Side-chain swaps in a minibinder against a sensory rhodopsin transducer

Our target was the sensory rhodopsin transducer of Flavonifractor plautii, or possibly one domain of it. The site was a surface of beta strands and neighbouring loops. Every structure and binding outcome here is a computational prediction, and none comes from an assay.

The target sequence: MGYKYKWYIPDAYLHSRGTGYFTSHEGCAFINETDRDAHVRFTFYFQDREPMTGYTSVVPARRTKHARFDLMENDKGEPVPMNVGYAVVVESDMDMPVQFSHCDTSQPELTFTTTMVPHITLDRED

The starting binder, 63 residues long: GRILRMKLVAPNGETMTATAFLNNYYSLEAQEYYTRILIKDYAKEAKIVEAYIIDEDGKETKL

Co-folded model of the target and the binder:
């Protein structure tokens, strides 16, 4: 299974959850228009520590999926850390629309931001 | 670039501003549609009570 499609999210941050109706989160939303499941992996990079790997998601055929970083654990059971800056590399065996979102409700000024992430297709056979 | 701004009101009266940073890789219609779906999934009981496009010159267009 080849992960030949990549998206780069170079500046991200998971804030404390907050206490209201709206709670902090980060994540990627995917739309799979095909009749096959799509497989996604996430790698988190930091300024001053080793990358965290082993985070995955499956986007079922003909479905959307919201992969919430605040709800994810990797294959070692490690959550995505809060209150530290990171970058995310998203990889998939399927080219899909990807939307990154960032929600900060840790402070009284509640904010939600989102953007569609342009993909980079790397022709790699390694 | 242009932004899409939406005001949300939760059932408990809490409000939040959602901002989508628009790019040229997708149509405006697609970016608005995907953003509305994302909000509905995250905060299904909240209502979008205002929506605007703000262009690069700061001109607002109500949706």
């Amino acid at each position: 299974m080849g992960y030949k499609y990549k998206w780069y999210i170079p500046d991200a941050y998971l804030h404390s959850r907050g206490t209201g109706y709206f709670t902090s989160h980060e994540g990627c939303a995917f739309i799979n228009e095909t009749d096959r499941d799509a497989h996604v992996r996430f790698t988190f990079y930091f300024q001053d520590r080793e990358p965290m790997t082993g985070y995955t998601s499956v986007v079922p055929a003909r479905r959307t999926k919201h992969a919430r970083f605040d709800l994810m654990e990797n294959d070692k059971g490690e959550p995505v850390p809060m209150n530290v800056g990171y970058a995310v590399v998203v990889e998939s065996d399927m080219d899909m629309p990807v939307q990154f979102s960032h929600c900060d409700t840790s402070q009284p000024e509640l904010t939600f931001t989102t953007t569609m992430v342009p993909h980079i297709t790397l022709d790699r056979e390694d | 670039g242009r932004i899409l701004r939406m005001k949300l009101v939760a059932p408990n009266g809490e409000t939040m501003t959602a901002t989508a940073f628009l790019n040229n890789y997708y149509s405006l219609e697609a970016q608005e549609y995907y953003t509305r779906i994302l909000i509905k999934d995250y905060a299904k009981e909240a209502k979008i009570v205002e929506a605007y496009i703000i262009d690069e010159d700061g001109k607002e267009t109500k949706l």

In the starting model, the binder's second strand paired with the target strand around Phe112 and Thr114. The binder's helix lay across the adjoining sheet, and several binder side chains gathered around the target's Tyr21 and Phe22 loop. Each mutant was built on the best design so far, the current lead, and compared with it.

Mutant 1. We begin with p.Glu45Trp, in the binder loop after the helix. Glu45 had packed against target Tyr21 and hydrogen-bonded to it. The predicted call was a large loss of binding. No reliable pose emerged, so there were no new contacts to read. An indole may have been a poor substitute for a flexible, polar partner of Tyr21.

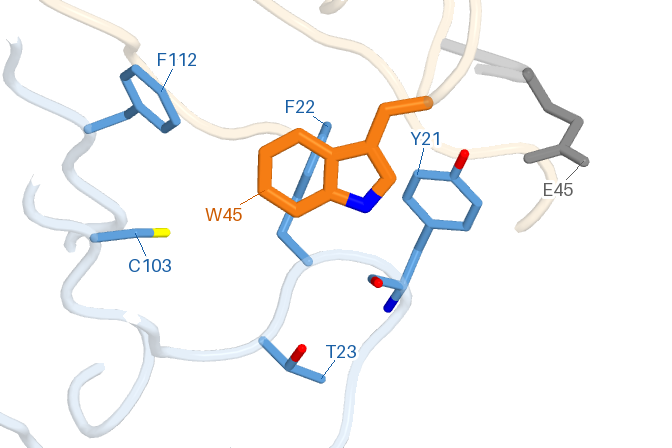
The p.Glu45Trp mutant laid onto the earlier pose near target Tyr21 and Phe22, with the old side chain gray, the new one orange and target residues blue. These views use one predicted model apiece and draw its polar contacts as dashes; the text follows the consensus of the predictions, so the two can differ.

Mutant 2. The swap p.Asn23Leu changed a binder loop residue that had hydrogen-bonded to the backbone of target Met116. Once it was introduced, the predicted interaction persisted about as before. Leucine rested against target Met116 and Pro118, so nonpolar contact perhaps made up for the lost bond. The swap was not kept.

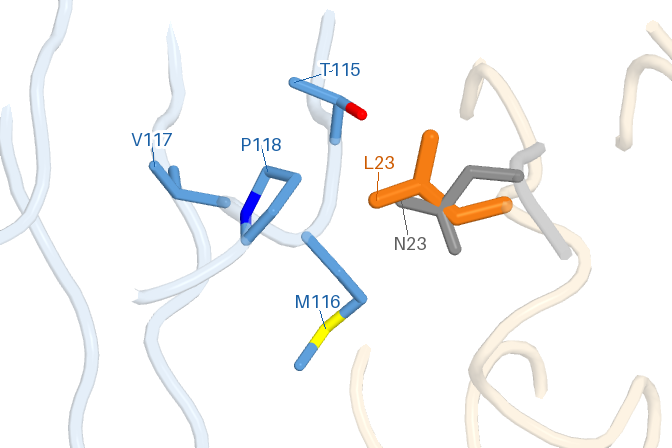
The p.Asn23Leu swap beside target Met116 and Pro118.

Mutant 3. In the binder's first strand, p.Ala10Phe replaced a methyl group that had touched target Tyr21 and Phe22. Following the swap, the complex showed greatly impaired binding in the prediction. The ring reached both residues, but binder Leu8 and Glu14 lost their hold on target Phe22. Despite new contacts elsewhere, the added bulk probably crowded its neighbours off that loop.

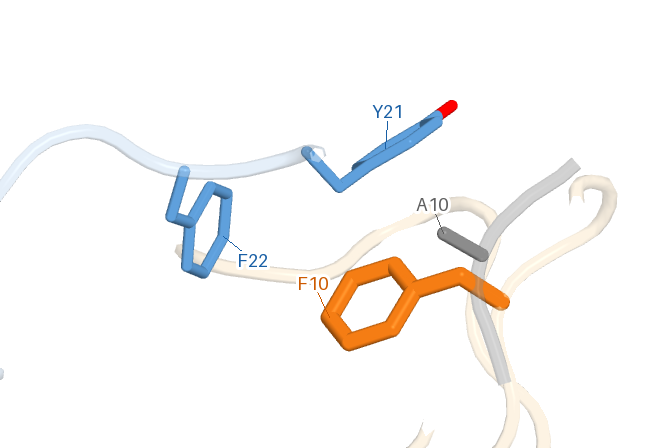
The p.Ala10Phe swap with target Tyr21 and Phe22.

Mutant 4. On the binder's helix, p.Leu38Asp altered a residue that had sat against target His66, Gln99 and Phe112. Carrying it, the binder was predicted to bind worse than the current lead. Aspartate hydrogen-bonded to target Gln99 and Ser101, while binder Thr35 lost its bond to Gln99 and binder Tyr42 slipped off target Phe112. The new bonds probably could not repay the cost of shielding a charge from water and giving up leucine's packing.

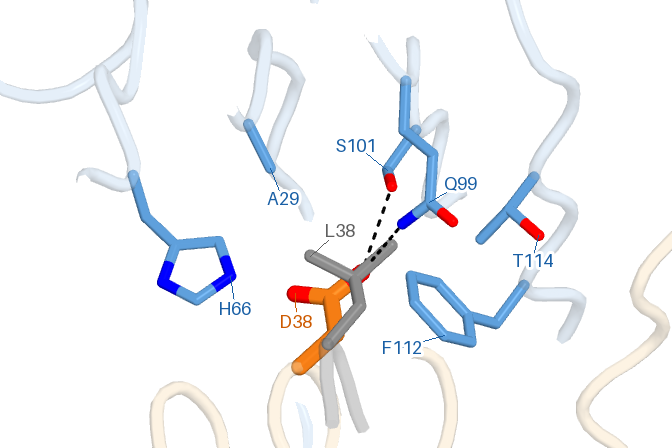
The p.Leu38Asp swap among target His66, Gln99, Ser101 and Phe112.

Mutant 5. One helical turn along came p.Tyr42Trp. Binder Tyr42 had contacted target Phe22, His25 and Phe112 and hydrogen-bonded to the backbone of target Thr23. The mutant was predicted to be about as able to bind as the current lead, which stayed. Tryptophan preserved those contacts, reached target Cys103 and bonded to His25, but binder Thr17 lost its backbone bond to Phe112. Gains and losses may have cancelled.

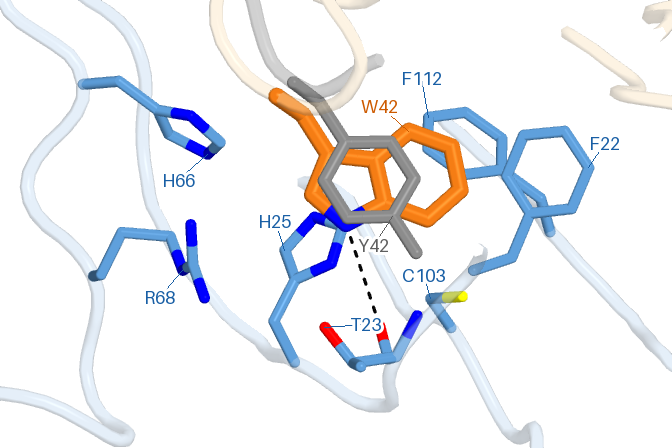
The p.Tyr42Trp swap among target Phe22, Thr23, His25, Cys103 and Phe112.

Mutant 6. At the same position, p.Tyr42Phe removed the hydroxyl from the residue that had bonded to target Thr23. With this swap, the binder was predicted to bind more tightly, and it became the current lead. Phenylalanine lay against target His25 and Phe112. Binder Thr17 gained a backbone bond to target Leu110, and binder Ala46 gained one to target Tyr21. A wholly nonpolar side chain may have let the strand and loop settle better.

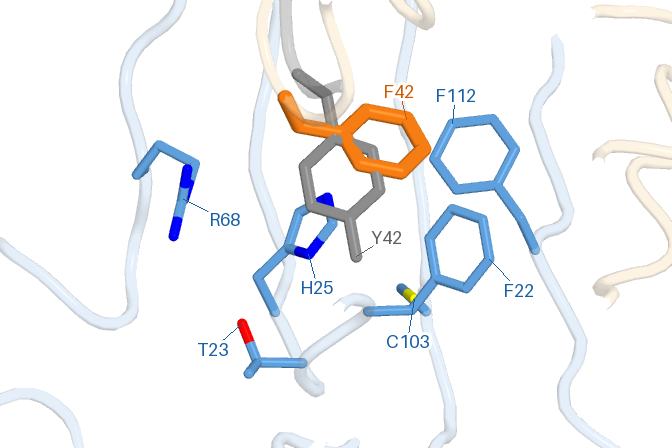
The p.Tyr42Phe swap near target Thr23, His25 and Phe112.

Mutant 7. Next was p.Tyr26Trp/p.Lys44Phe, in two binder loops. Tyr26 had leaned on target Pro97 and Met116, while Lys44 had only grazed target Tyr21. The prediction was for much weaker binding. The mutant found no dependable pose. Either ring might have been hard to accommodate, but the two swaps could not be judged separately.

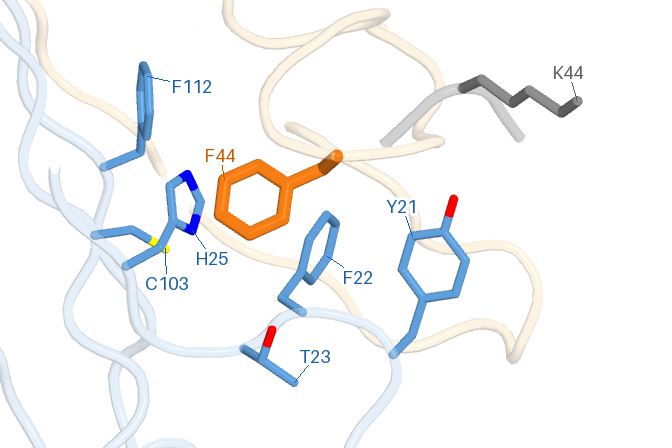
The p.Lys44Phe swap, with the mutant laid onto the earlier pose near target Tyr21 and Phe22.

Mutant 8. In the binder's pairing strand, p.Met16Val changed a side chain that had spanned target Phe22, Cys103, Leu110, Thr111 and Phe112. Once valine was introduced, the modelled interaction weakened sharply. The binder could not be placed with confidence. Valine suits strands, but it was probably too short to fill the space methionine had occupied.

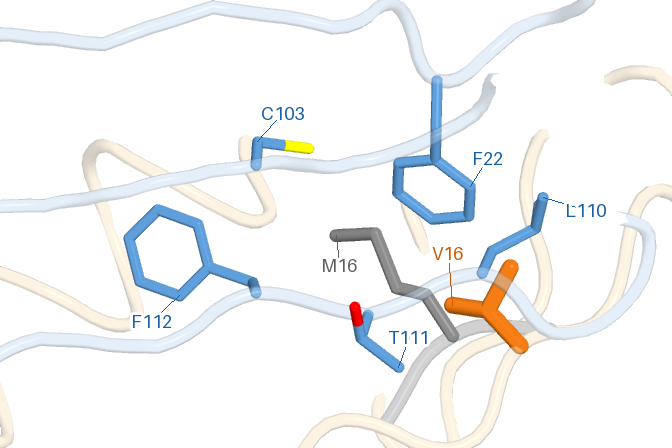
The p.Met16Val mutant laid onto the earlier pose among target Phe22, Cys103, Leu110, Thr111 and Phe112.

Mutant 9. Next door was p.Thr17Phe, at a binder residue whose backbone had bonded to target Leu110 and Phe112. Following this swap, predicted binding was impaired. Phenylalanine only brushed target Thr111 and Phe112, the backbone bonds disappeared, and binder Glu45 let go of target Tyr21. The ring seemed to disturb the strand pairing while offering little in return.

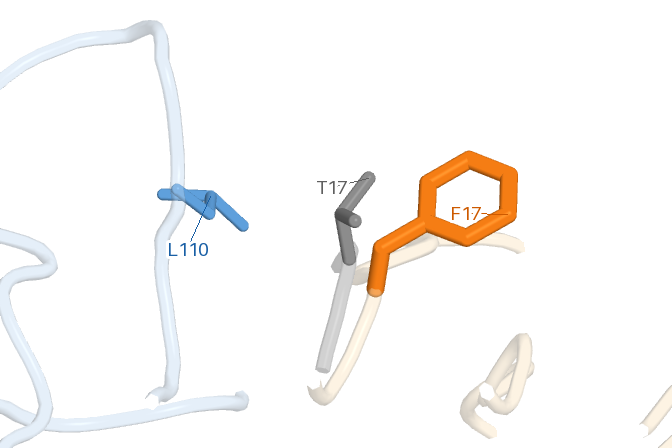
The p.Thr17Phe swap near target Leu110.

Mutant 10. At the end of the binder's helix, p.Ala43Asn replaced a residue that had nestled against target Phe22. Carrying it, the binder was expected to bind far worse than the current lead. Asparagine still touched Phe22, but the bonds from binder Thr17 to target Leu110 and from binder Glu45 to target Tyr21 were lost. A larger, polar group may have fitted poorly in this snug spot.

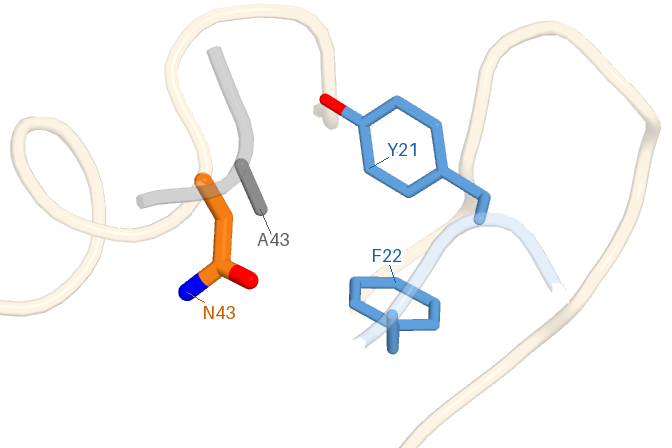
The p.Ala43Asn swap with target Tyr21 and Phe22.

Mutant 11. Back in the pairing strand, p.Ala18Pro changed a binder residue that had touched target Phe112. The mutant was predicted to be less able to bind. Proline kept that contact, yet neighbouring Thr17 lost its backbone bonds to target Leu110 and Phe112. Proline's ring restricts the backbone, and it probably bent the strand away from its partner.

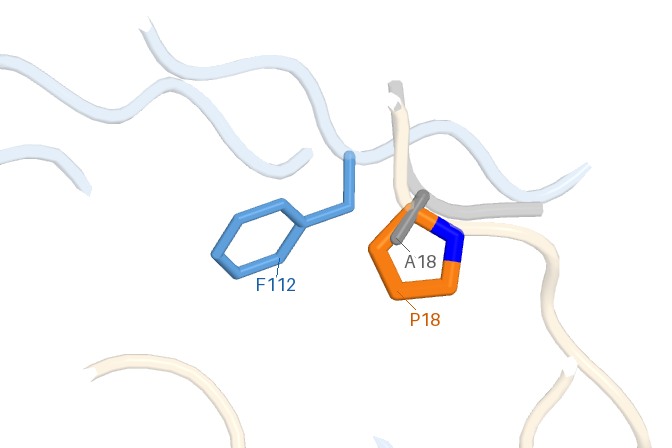
The p.Ala18Pro swap against target Phe112.

Mutant 12. The pair p.Tyr33Arg/p.Tyr34Trp lay on the binder's helix. Tyr33 had made no lasting target contact, whereas Tyr34 had rested on target Ile31 and Met116. With both in place, the binder was predicted to bind more tightly, and it became the current lead. Arg33 also stayed clear of the target, while Trp34 extended the packing to target Pro97. Binder Phe21 and Asn23 lost hydrogen bonds to target Thr115 and Met116, respectively. Broader coverage of a nonpolar patch was a plausible explanation, though neither swap was tested alone.

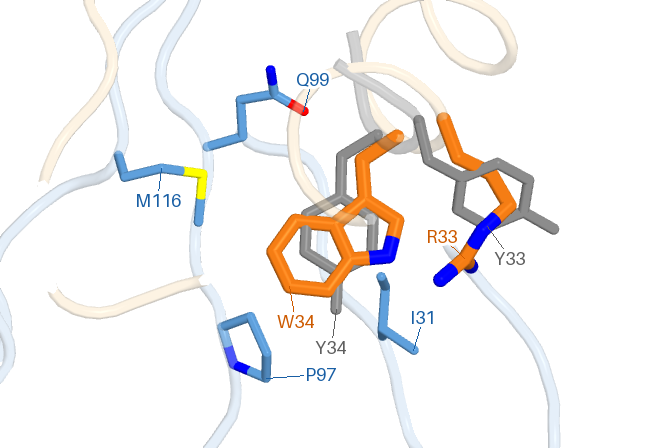
The p.Tyr33Arg/p.Tyr34Trp swaps with target Ile31, Pro97, Gln99 and Met116.

Mutant 13. Then came p.Leu8Met/p.Ala43Pro, in the binder's first strand and helix. Both original residues had touched target Phe22. The predicted call was a steep drop in binding. Met8 contacted target Phe112 instead, and Pro43 met target Tyr21 and Phe22. Binder Glu14 and Thr17 lost bonds to target Phe22 and Leu110, respectively. Proline may have strained the helix end, but the methionine could also have been responsible.

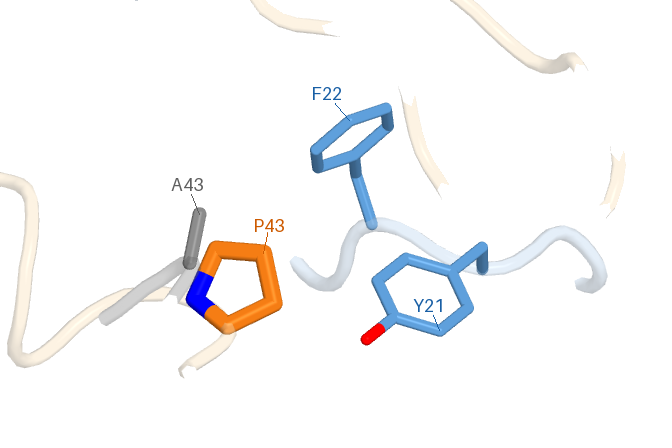
The p.Ala43Pro swap beside target Tyr21 and Phe22.

Mutant 14. The swap p.Phe42Tyr restored the hydroxyl on a binder ring that had contacted target His25 and Phe112. Once it was introduced, the predicted interaction weakened. Tyrosine bonded to the target Thr23 backbone again and touched target Phe22, but it left Phe112, and binder Thr17 lost its bond to target Leu110. This mirrored mutant 6, suggesting that satisfying the hydroxyl came at the expense of strand pairing.

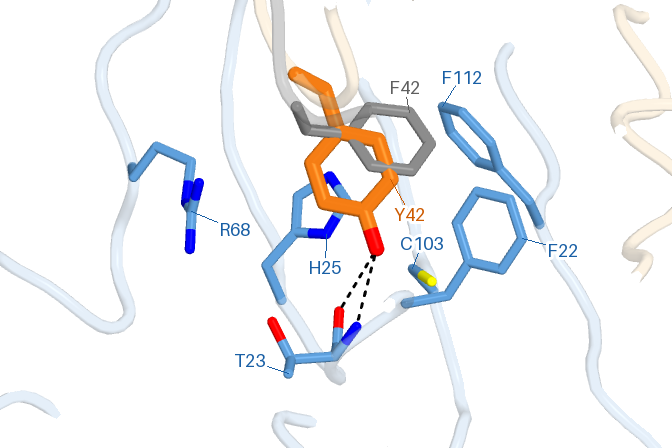
The p.Phe42Tyr swap near target Phe22, Thr23, His25 and Phe112.

Mutant 15. In the loop after the binder's pairing strand, p.Leu22Phe changed a residue with no persistent target contact. Following the swap, the complex showed improved binding in the prediction, and this became the current lead. The new ring only skimmed target Met116. However, binder Phe21 gained a backbone bond to Met116 and shifted its packing from target Thr113 to Thr115, while binder Leu38 reached target Ala29. The benefit was probably indirect, through extended strand pairing.

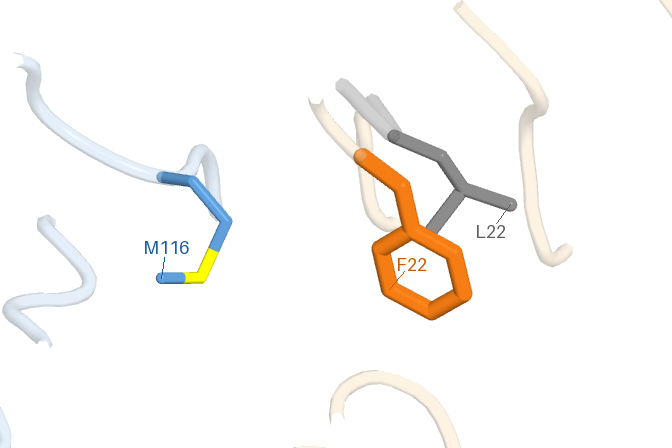
The p.Leu22Phe swap near target Met116.

Mutant 16. With p.Phe42Met we return to the binder's helix, where Phe42 by now touched target Phe22, His25 and Phe112. Carrying methionine, the binder was predicted to bind much like the current lead, which stayed. Methionine met the same residues, suggesting that nonpolar bulk mattered here more than an aromatic ring.

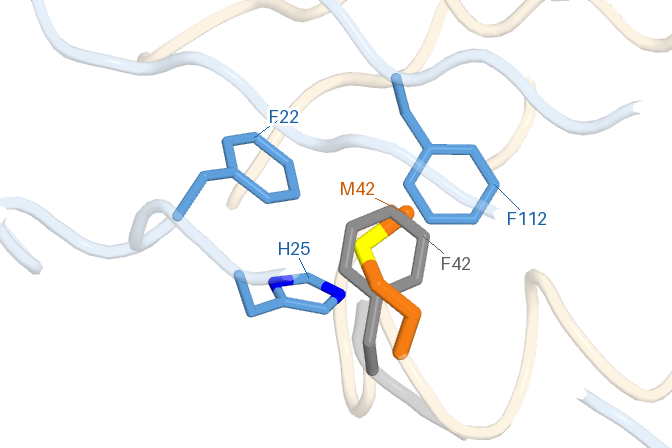
The p.Phe42Met swap among target Phe22, His25 and Phe112.

The best design overall was mutant 15, carrying p.Leu22Phe/p.Tyr33Arg/p.Tyr34Trp/p.Tyr42Phe. It was predicted to bind far better than the starting binder, with a confidently modelled interface.

Its sequence: GRILRMKLVAPNGETMTATAFFNNYYSLEAQERWTRILIKDFAKEAKIVEAYIIDEDGKETKL

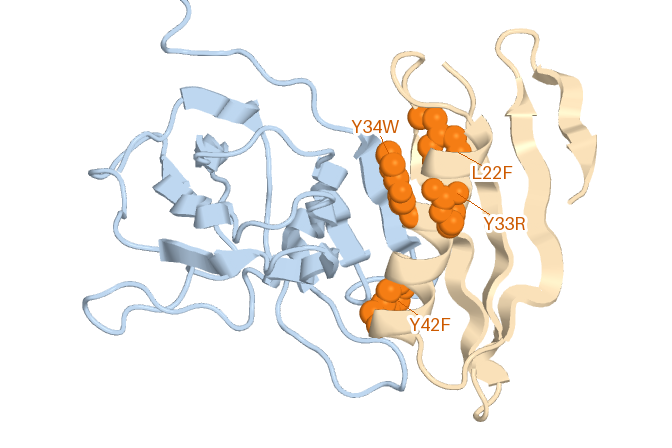
The whole final complex, with the target pale blue, the binder pale orange and the side chains that differ from the start as orange spheres.

So what did this target want? The predictions favored continuous backbone pairing of binder residues 17, 19 and 21 with the target stretch from Leu110 to Met116. Along that binder strand, they favored a long nonpolar methionine at 16, threonine over phenylalanine at 17 and alanine over proline at 18. Phenylalanine at binder position 22 appeared to support the pairing.

On the binder's helix, they favored leucine over a charged aspartate at 38, and phenylalanine or methionine at 42, against target His25 and Phe112. Tryptophan at 34 covered target Ile31, Pro97 and Met116, though its predicted benefit was seen only alongside Arg33.

Around target Tyr21 and Phe22, the predictions favored small alanines at binder positions 10 and 43 and a hydrogen-bonding glutamate at 45. They argued against crowding that loop, and against gaining a side-chain hydrogen bond at the cost of nonpolar packing or strand pairing.